# A Helical Minibinder on the Aromatic Face of a WD40-like Protein

The surface covered here is a mostly greasy patch of β-strands, edged by loops. Phenylalanines dominate its centre. One bordering loop offers aliphatic side chains, while another mixes an aromatic ring with polar and charged groups. The target is a putative transcription factor of the WD40-like family, and the sequence shown may be only one of its domains. Proteins of this family commonly serve as platforms for binding other proteins.

The binder is a 93-residue helical miniprotein. Every structure and every outcome below is computed; none has been measured in a laboratory.

Target sequence: MSHSQTQQTLISLDSPEPNVTLPNPFSNSDPTRIPTLFHVSFNQDSGCFAACTDRGFRIFNCDPFREIFRRDFVPGGGIGLVSMLFRCNILAFVGGGPDPLHPINKVMIWDDHQSRCIGELSFRSEVKGVRLRRHEIVVVLGHRIFVYNFADLKVLH

Starting binder sequence: MSEKDKIPAKAMLFIALLSIITVLAQRAKGNPKRFEKEINELQELFSNVPDMSDEEAEKILKKYGFESNYSKDDFQKNLEKLANRFGFSSFFR

The two are predicted to dock like this:
Amino acid sequence: MSHSQTQQTLISLDSPEPNVTLPNPFSNSDPTRIPTLFHVSFNQDSGCFAACTDRGFRIFNCDPFREIFRRDFVPGGGIGLVSMLFRCNILAFVGGGPDPLHPINKVMIWDDHQSRCIGELSFRSEVKGVRLRRHEIVVVLGHRIFVYNFADLKVLH
Amino acid sequence: MSEKDKIPAKAMLFIALLSIITVLAQRAKGNPKRFEKEINELQELFSNVPDMSDEEAEKILKKYGFESNYSKDDFQKNLEKLANRFGFSSFFR
């Protein structure tokens, strides 16, 4: 696999730096703006992915390609991590970006059928990773990993 | 590489275009006209992805330096390289 890429030919990077006091036309308050992408996470069989953005998350089916659903949180709706559980209605997510929806030390458990969070796990530091599995939630904090029972949120390790 | 590890071309293109648009928009912060033409062209292309054929999506992927047969891990690595070329190490975590 070649490491060499040709992406420079599409974009000029030699333009003068702008004055930082001007309004950003891609502000979070514009509902028609394409959101800023923070993270992409595939589900357990790679048939779906979640896009974590500055205004919520979006879930896509890979083949056929289509959006399955989205949840928009504006303003202040930054999502930094999402983990799906196969194709079910339960997701885990963590706030992210410069204006996170929730503190970055919390894992929120979202039930899309109820359109609300049904649980949370709070930690002493930033959550670096979250993965749902059939019976457990794996949470990564810096150099430590916590494993919780999914049904009652009790620590297994 | 097994067929289960491949990402379909349209999904790959969607993620790649959204990544590039995000990088350009962040570099244009404070100047709404910087990269305006490039971003508008990419946004139009991005909006067409659901309606594309897989063959068209594969052709466009190659234009941006992606292989249509990437595994998930290889695709993510190449997206990270793209973000680094534009100076956004925090784009993917």
């Amino acid at each position: 696999m070649s490491h060499s890429q040709t992406q420079q030919t599409l974009i000029s990077l030699d333009s003068p730096e702008p004055n930082v006091t001007l309004p950003n036309p891609f502000s979070n308050s514009d509902p028609t703006r394409i959101p800023t992408l923070f993270h992409v996470s595939f589900n357990q069989d790679s048939g779906c992915f979640a896009a974590c953005t500055d205004r919520g998350f979006r879930i896509f089916n890979c083949d056929p390609f289509r959006e399955i659903f989205r949840r928009d949180f504006v303003p202040g709706g930054g999502i930094g991590l999402v983990s799906m559980l196969f194709r079910c209605n339960i997701l885990a997510f963590v706030g992210g970006g410069p204006d996170p929806l929730h503190p970055i030390n919390k894992v929120m458990i979202w039930d899309d059928h109820q359109s609300r969070c049904i649980g949370e796990l709070s930690f002493r530091s930033e959550v670096k990773g979250v993965r749902l599995r059939r019976h457990e939630i794996v949470v990564v904090l810096g150099h430590r990993i916590f494993v919780y029972n999914f049904a009652d949120l009790k620590v297994l390790h | 590489m097994s067929e289960k590890d491949k990402i379909p071309a349209k999904a790959m293109l969607f993620i790649a275009l959204l990544s590039i648009i995000t990088v350009l928009a962040q570099r244009a912060k404070g100047n709404p006209k910087r990269f305006e033409k490039e971003i508008n062209e990419l946004q139009e292309l991005f909006s067409n992805v659901p309606d594309m054929s897989d063959e068209e999506a594969e052709k466009i992927l190659k234009k941006y330096g992606f292989e249509s047969n990437y595994s998930k891990d290889d695709f993510q690595k190449n997206l990270e390289k793209l973000a680094n070329r534009f100076g956004f190490s925090s784009f993917f975590r």

In the starting model, binder helix 1 does most of the work. Its F14 sits among target F49, F60 and F65, and its I15 meets V40 and F49. Further along, L18, I21 and T22 follow the target loop I34–L37. Binder helix 2 adds F46 against I34 and V49 against F65. Binder I7, in the N-terminal loop, and K72, in helix 4, both reach target F42. The starting design is the first reference, and each trial is compared with the reference current at that point.

## Helix 1 beside the I34–L37 loop

Trial 1 makes the substitution L18→F. In the reference, L18 lies in the middle of binder helix 1 and touches target L37.

The variant outperforms the reference in silico and becomes the new reference. F18 now reaches target I34 and P35 as well as L37, and the modelled pose shifts. A likely reason is size: phenylalanine can cover more of this nonpolar loop than leucine can.

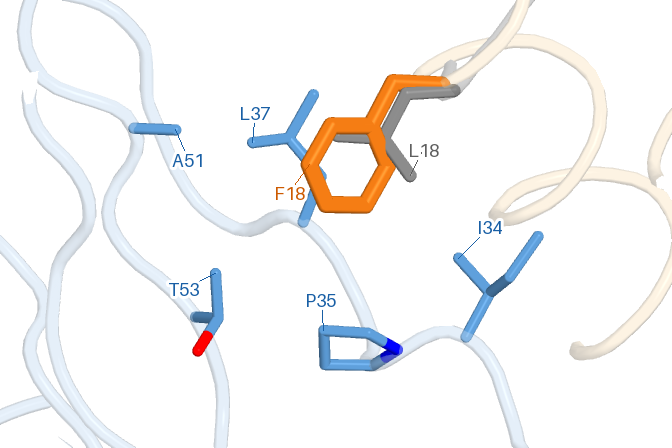
Binder L18→F beside target I34, P35, L37, A51 and T53, with the old side chain in gray, the new one in orange and the target's residues in blue. In every panel, a dashed line is a polar contact in that particular model; the discussion ignores those that don't recur across predictions.

## Helix 2 and the N-terminal loop

Trial 2 turns to binder helix 2 with Q43→E, which exchanges a neutral polar side chain for an acidic one of similar size. Q43 rests against target I34.

This substitution is predicted to be tolerated, with binding about level, so the reference stands. E43 keeps the I34 contact and gains a salt bridge with target R33 in a shifted pose. The new charge pair may be offset by the cost of drawing charged groups out of water.

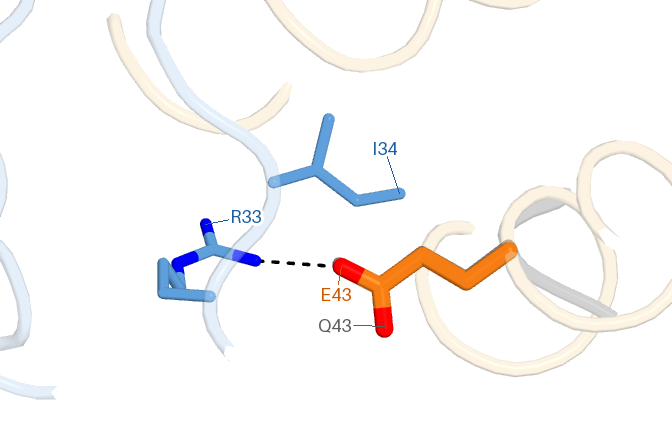
Binder Q43→E near target R33 and I34, with the old binder laid onto the new pose.

Trial 3 tests D5→K in the binder's N-terminal loop, reversing the charge of a residue with no steady target contact.

Predicted binding is essentially unchanged, and the reference is kept. K5 now meets target S46, and the pose shifts again. One contact with a small polar side chain probably contributes little.

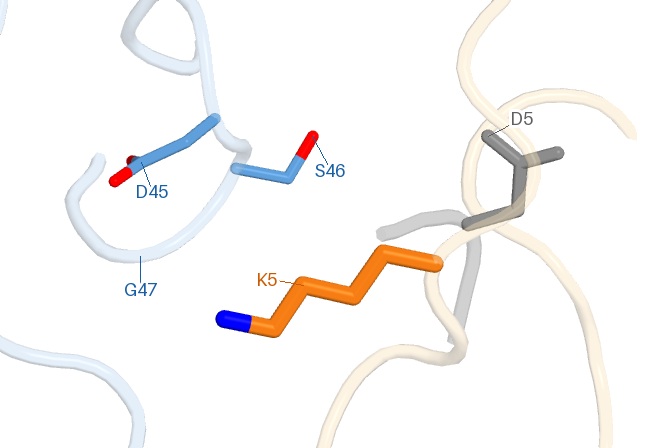
Binder D5→K near target D45, S46 and G47.

## The aromatic centre and its approaches

Trial 4 combines K4→R + P8→H + F14→M + Q26→H. Binder K4 only grazes target D45 and S46, and Q26 makes similarly slight contact with T36. P8 lies against C62 and D63, while F14 fills the space among F49, F60 and F65.

The combination is predicted to be severely damaging, and the reference remains in place. The model does not settle on a reliable placement, so no new contacts can be read from it. Loss of the aromatic ring at position 14 is a plausible contributor, but the four changes cannot be separated.

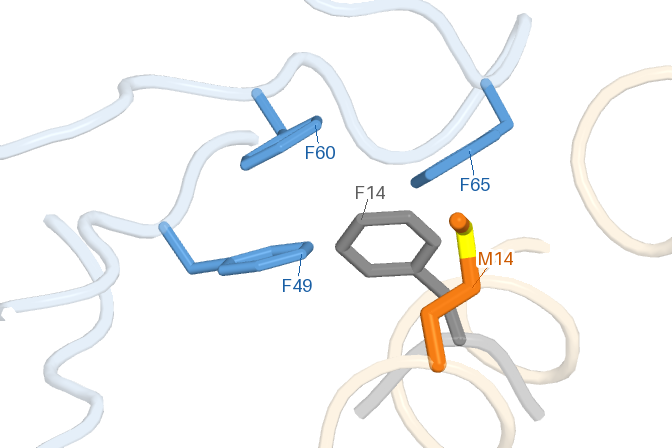
Binder F14→M beside target F49, F60 and F65, with the variant laid onto the earlier design's pose.

## The end of helix 2

Trial 5 joins Q26→E + I39→L + P50→E + A83→L. Binder Q26 has its slight contact with target T36, and P50 lightly meets F65 near the end of helix 2. I39 and A83 have no steady target contact.

The modelled interaction gets stronger, and the variant is carried forward as the new reference. E50 lies along target F65 and R66, and its side chain hydrogen-bonds to the backbone of E67. E26 has no steady contact, nor do L39 and L83. Elsewhere, F18 adds target T53. An acidic side chain suits a site beside an arginine, which may help, but no trial isolates P50→E from its companions.

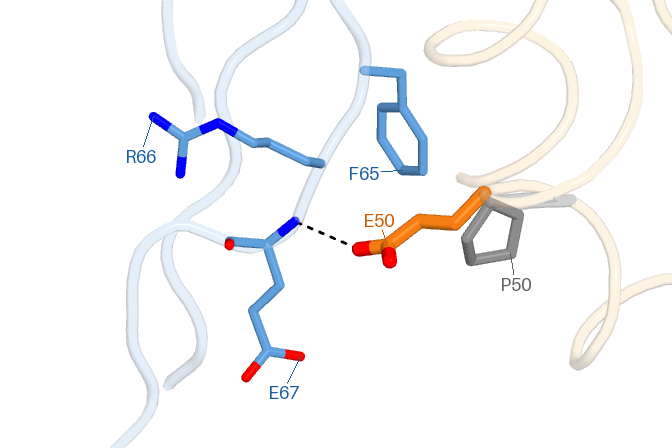
Binder P50→E near target F65, R66 and E67, with the old binder laid onto the new pose.

## Charged positions and the C-terminal tail

Trial 6 applies R27→K + R34→K + R85→K + R93→N. In the current reference, none of these four arginines has a steady target contact. The first three substitutions preserve positive charge; the last, in the C-terminal loop, removes it.

The group is predicted to be tolerated, with no meaningful change, and the reference stays. N93 makes only a marginal contact with target H39, and the three lysines make none that last. Side chains so little involved with the target probably have little influence on binding.

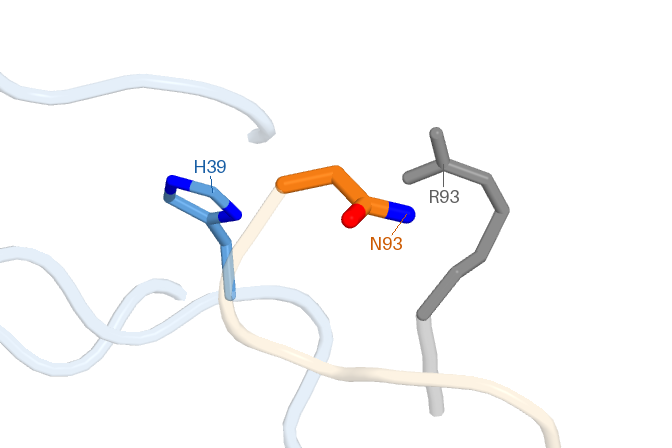
Binder R93→N near target H39, with the old binder laid onto the new pose.

## Helix 1 beside the loop, revisited

Trial 7 combines F18→L + R34→K + F35→Y + R85→K. It restores leucine at binder position 18, where F18 now touches target I34, P35, L37 and T53. The other three positions have no steady target contact.

In silico, the variant performs on a par with the reference, which is retained. L18 keeps only L37, and the other substitutions create no contacts. The wider reach of phenylalanine therefore brings no clear advantage in this comparison. The contacts do not explain why; the changed background or the accompanying substitutions may compensate.

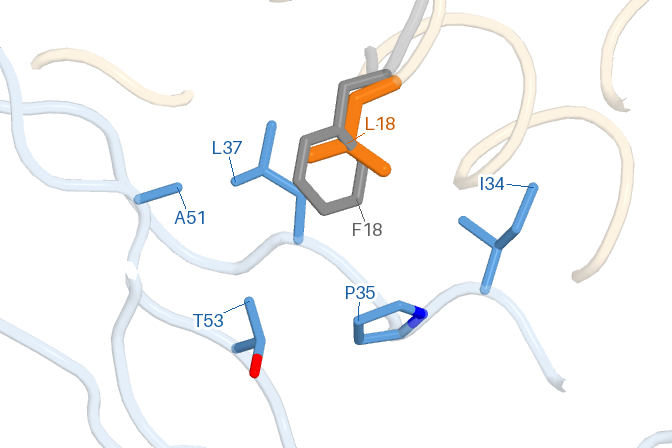
Binder F18→L beside target I34, P35, L37, A51 and T53.

## The edge at I34 and the outer loops

Trial 8 brings together D5→N + R27→L + G30→A + Q43→I. Only binder Q43 has a steady target contact in the reference, with I34.

Predicted binding holds steady, and the reference does not change. I43 still meets I34, while N5 only brushes S46; L27 and A30 remain without steady contact. Either a polar or a nonpolar side chain can apparently lie against I34 from position 43.

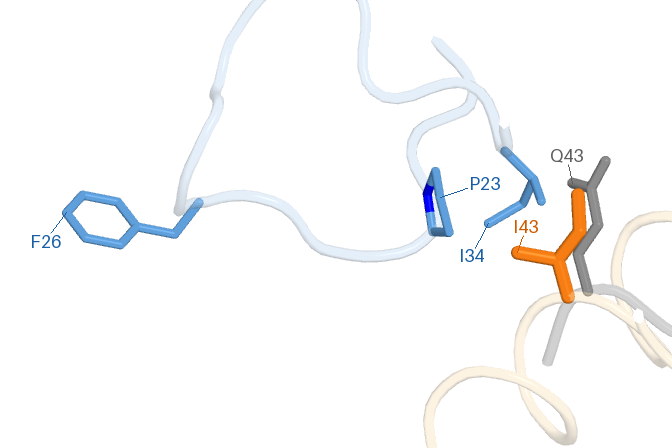
Binder Q43→I near target P23, F26 and I34.

Trial 9 makes the substitution N69→K in a binder loop, adding positive charge where the reference has no steady target contact.

The change is predicted to be neutral, and the reference is kept. K69 also finds no steady partner, although the pose shifts. With no direct contact before or after, a small effect is unsurprising.

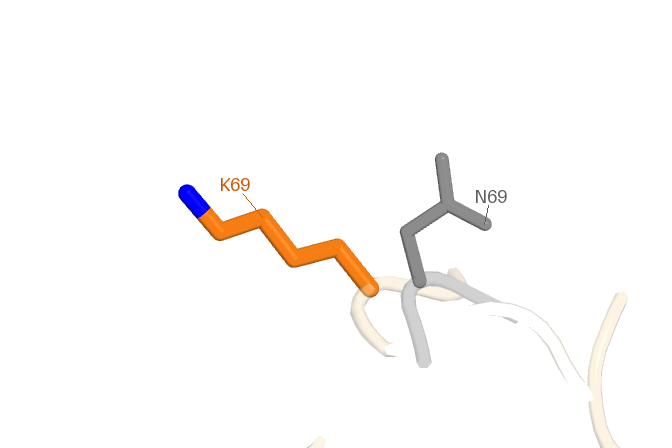
Binder N69→K, with no target residue close enough to be drawn.

## The contacts at F42

Trial 10 tests I7→L in the binder's N-terminal loop, where I7 lies against target F42.

The modelled interaction is neither clearly stronger nor clearly weaker, so the reference remains. L7 preserves the F42 contact, and the backbone of binder R93 gains a hydrogen bond to target H39. Isoleucine and leucine are similar in size and greasiness, which probably explains the close match.

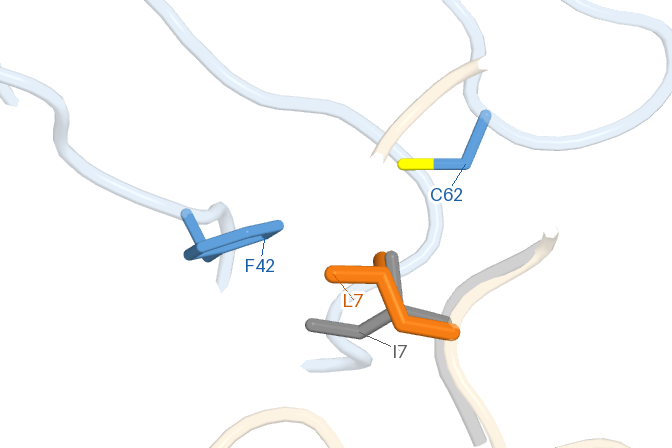
Binder I7→L near target F42 and C62.

## The aromatic centre, with a charge

Trial 11 joins F14→E + K29→V + R34→H + F86→M. Binder F14 occupies the aromatic site formed by target F49, F60 and F65. The other three residues have no steady target contact.

This set is predicted to diminish binding greatly, and the reference is retained. E14 forms salt bridges with target R131 and R133 in a shifted pose, losing its former aromatic partners. The hydrogen bond from E50 to the backbone of E67 also disappears. A charged side chain is poorly suited to an aromatic cluster, a likely factor here, though the other substitutions may contribute.

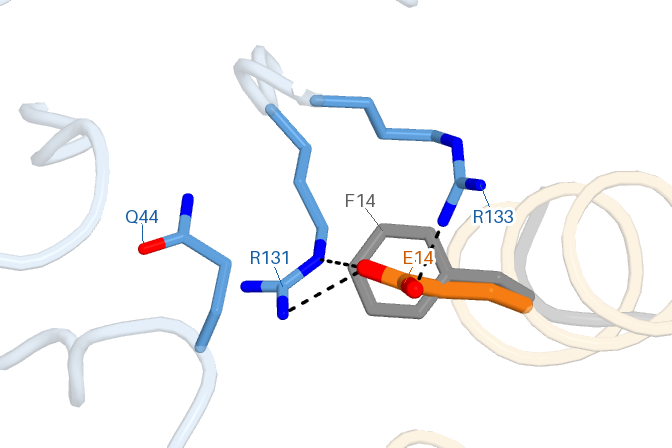
Binder F14→E near target Q44, R131 and R133, with the old binder laid onto the new pose.

## Helix 4 and the binder's N-terminus

Trial 12 makes the substitution K72→L in binder helix 4. K72 lies against target F42.

The variant matches the reference in silico and does not replace it. L72 maintains the F42 contact in a shifted pose. Lysine's long hydrocarbon chain can already cover part of an aromatic ring, so leucine may add little.

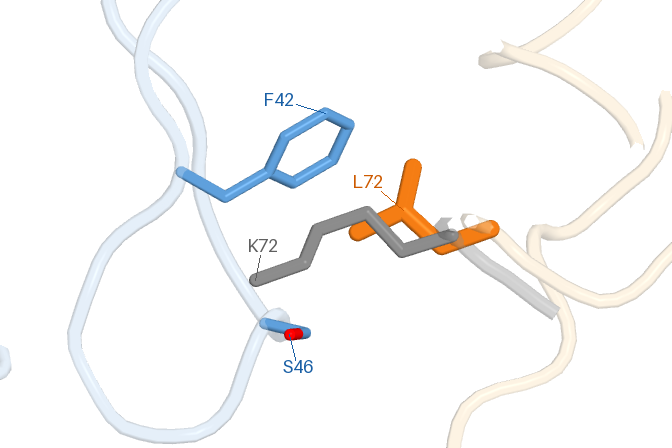
Binder K72→L near target F42 and S46.

Trial 13 returns to D5→K, now in the current reference. Binder D5 again starts without a steady target contact.

Predicted binding stays about the same, as does the choice of reference. K5 makes only faint contact with target D45 and S46. Even with an acidic residue nearby, so loose an approach probably offers little gain.

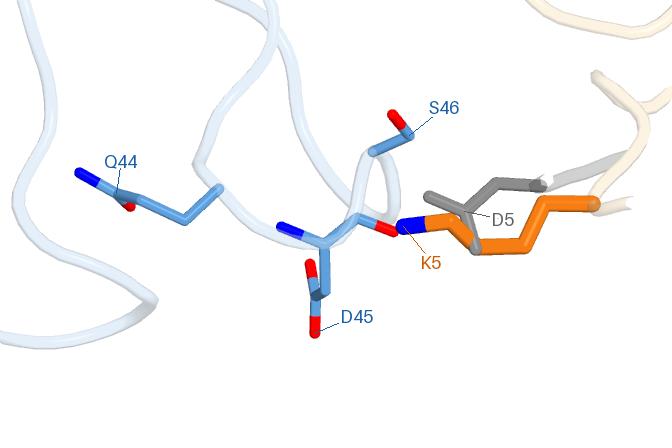
Binder D5→K near target Q44, D45 and S46.

## Several contact points together

Trial 14 combines I7→L + F18→L + R34→K + Q43→E. Binder I7 meets target F42, F18 spans I34, P35, L37 and T53, and Q43 rests on I34. R34 has no steady contact.

Together, the substitutions are predicted to be tolerated, leaving the reference in place. L7 keeps F42, L18 retains only L37, and E43 stays against I34 without a steady salt bridge. The backbone of binder R93 again hydrogen-bonds to target H39. Preserving nonpolar contact at positions 7 and 18 may be enough to hold the interface together.

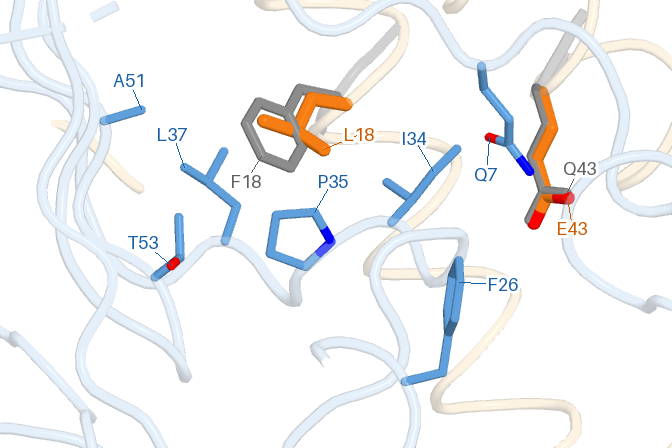
Binder F18→L + Q43→E near target Q7, F26, I34, P35, L37, A51 and T53.

Trial 15 applies R27→K + R34→K + K72→V + F86→L. Of these, only binder K72 has a steady target contact, with F42.

The result is predicted to be neutral, and the reference continues unchanged. V72 still touches F42, while the other new side chains find no steady partner. Valine is shorter than lysine but nonpolar, which likely suits the aromatic ring well enough.

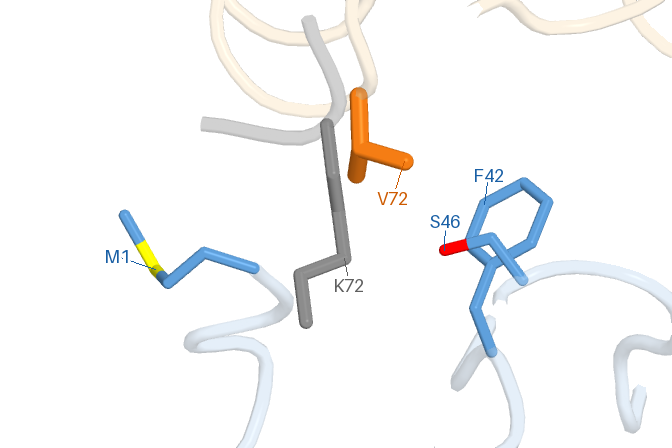
Binder K72→V near target M1, F42 and S46.

## The helix 1 core

Trial 16 joins I15→V + I20→T + R27→G + F86→W. Binder I15 contacts target V40, F42 and F49 from helix 1. The other three residues have no steady target contact.

The combination underperforms by a wide margin in silico, so the reference stands. V15 keeps only F49. Binder Q76 gains a side-chain hydrogen bond to the backbone of V40, and L79 also meets V40, without rescuing the prediction. Valine's smaller side chain may leave the site less well filled, but glycine can also loosen a helix, and the four effects cannot be separated.

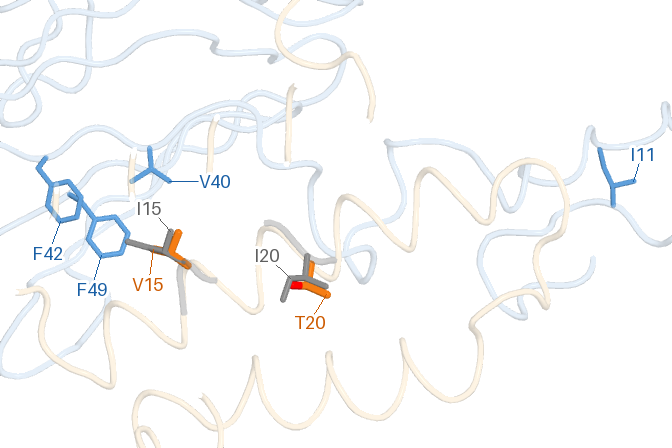
Binder I15→V + I20→T near target I11, V40, F42 and F49.

## The final interface

The best design is the one established in trial 5. It differs from the start by L18→F + Q26→E + I39→L + P50→E + A83→L, and is predicted to bind far better than the starting design.

Final binder sequence: MSEKDKIPAKAMLFIALFSIITVLAERAKGNPKRFEKELNELQELFSNVEDMSDEEAEKILKKYGFESNYSKDDFQKNLEKLLNRFGFSSFFR

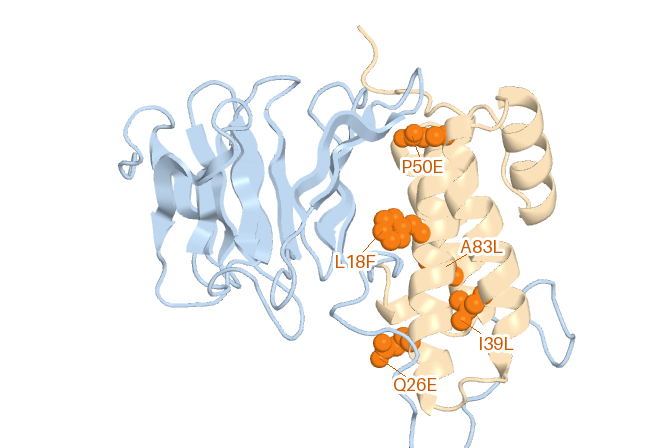
The whole final complex, with the target in pale blue, the binder in pale orange and the side chains that differ from the start as orange spheres.

## What this target wants from a binder

The predictions favor a nonpolar helix 1 set against the target's aromatic strands. Position 14 is the clearest anchor: phenylalanine fits among F49, F60 and F65, and both sets that replace it, with methionine or glutamate, fare far worse. Each set contains other changes, so the warning is strong but not isolated. Isoleucine at 15 also merits caution, since its only replacement, valine, appears in a damaging group.

Position 18 favors a nonpolar side chain beside I34–L37. Phenylalanine helps in the starting background, yet leucine performs comparably in later combinations. Positions 7 and 72 need to cover F42: isoleucine or leucine serves at 7, and lysine, leucine or valine at 72. Position 43 accepts glutamine, glutamate or isoleucine against I34.

At position 50, glutamate is a promising match for R66 and the backbone of E67, though its benefit is not separated from the substitutions that accompany it. Changes at 5 and 69 offer no predicted gain, and conservative changes at 27, 34 and 85 are tolerated. Distance from the target is still no guarantee of safety: glycine at 27 and tryptophan at 86 appear only in a damaging combination. The predictions therefore favor protecting the aromatic centre, keeping charge out of it, and testing grouped substitutions separately before assigning credit or blame.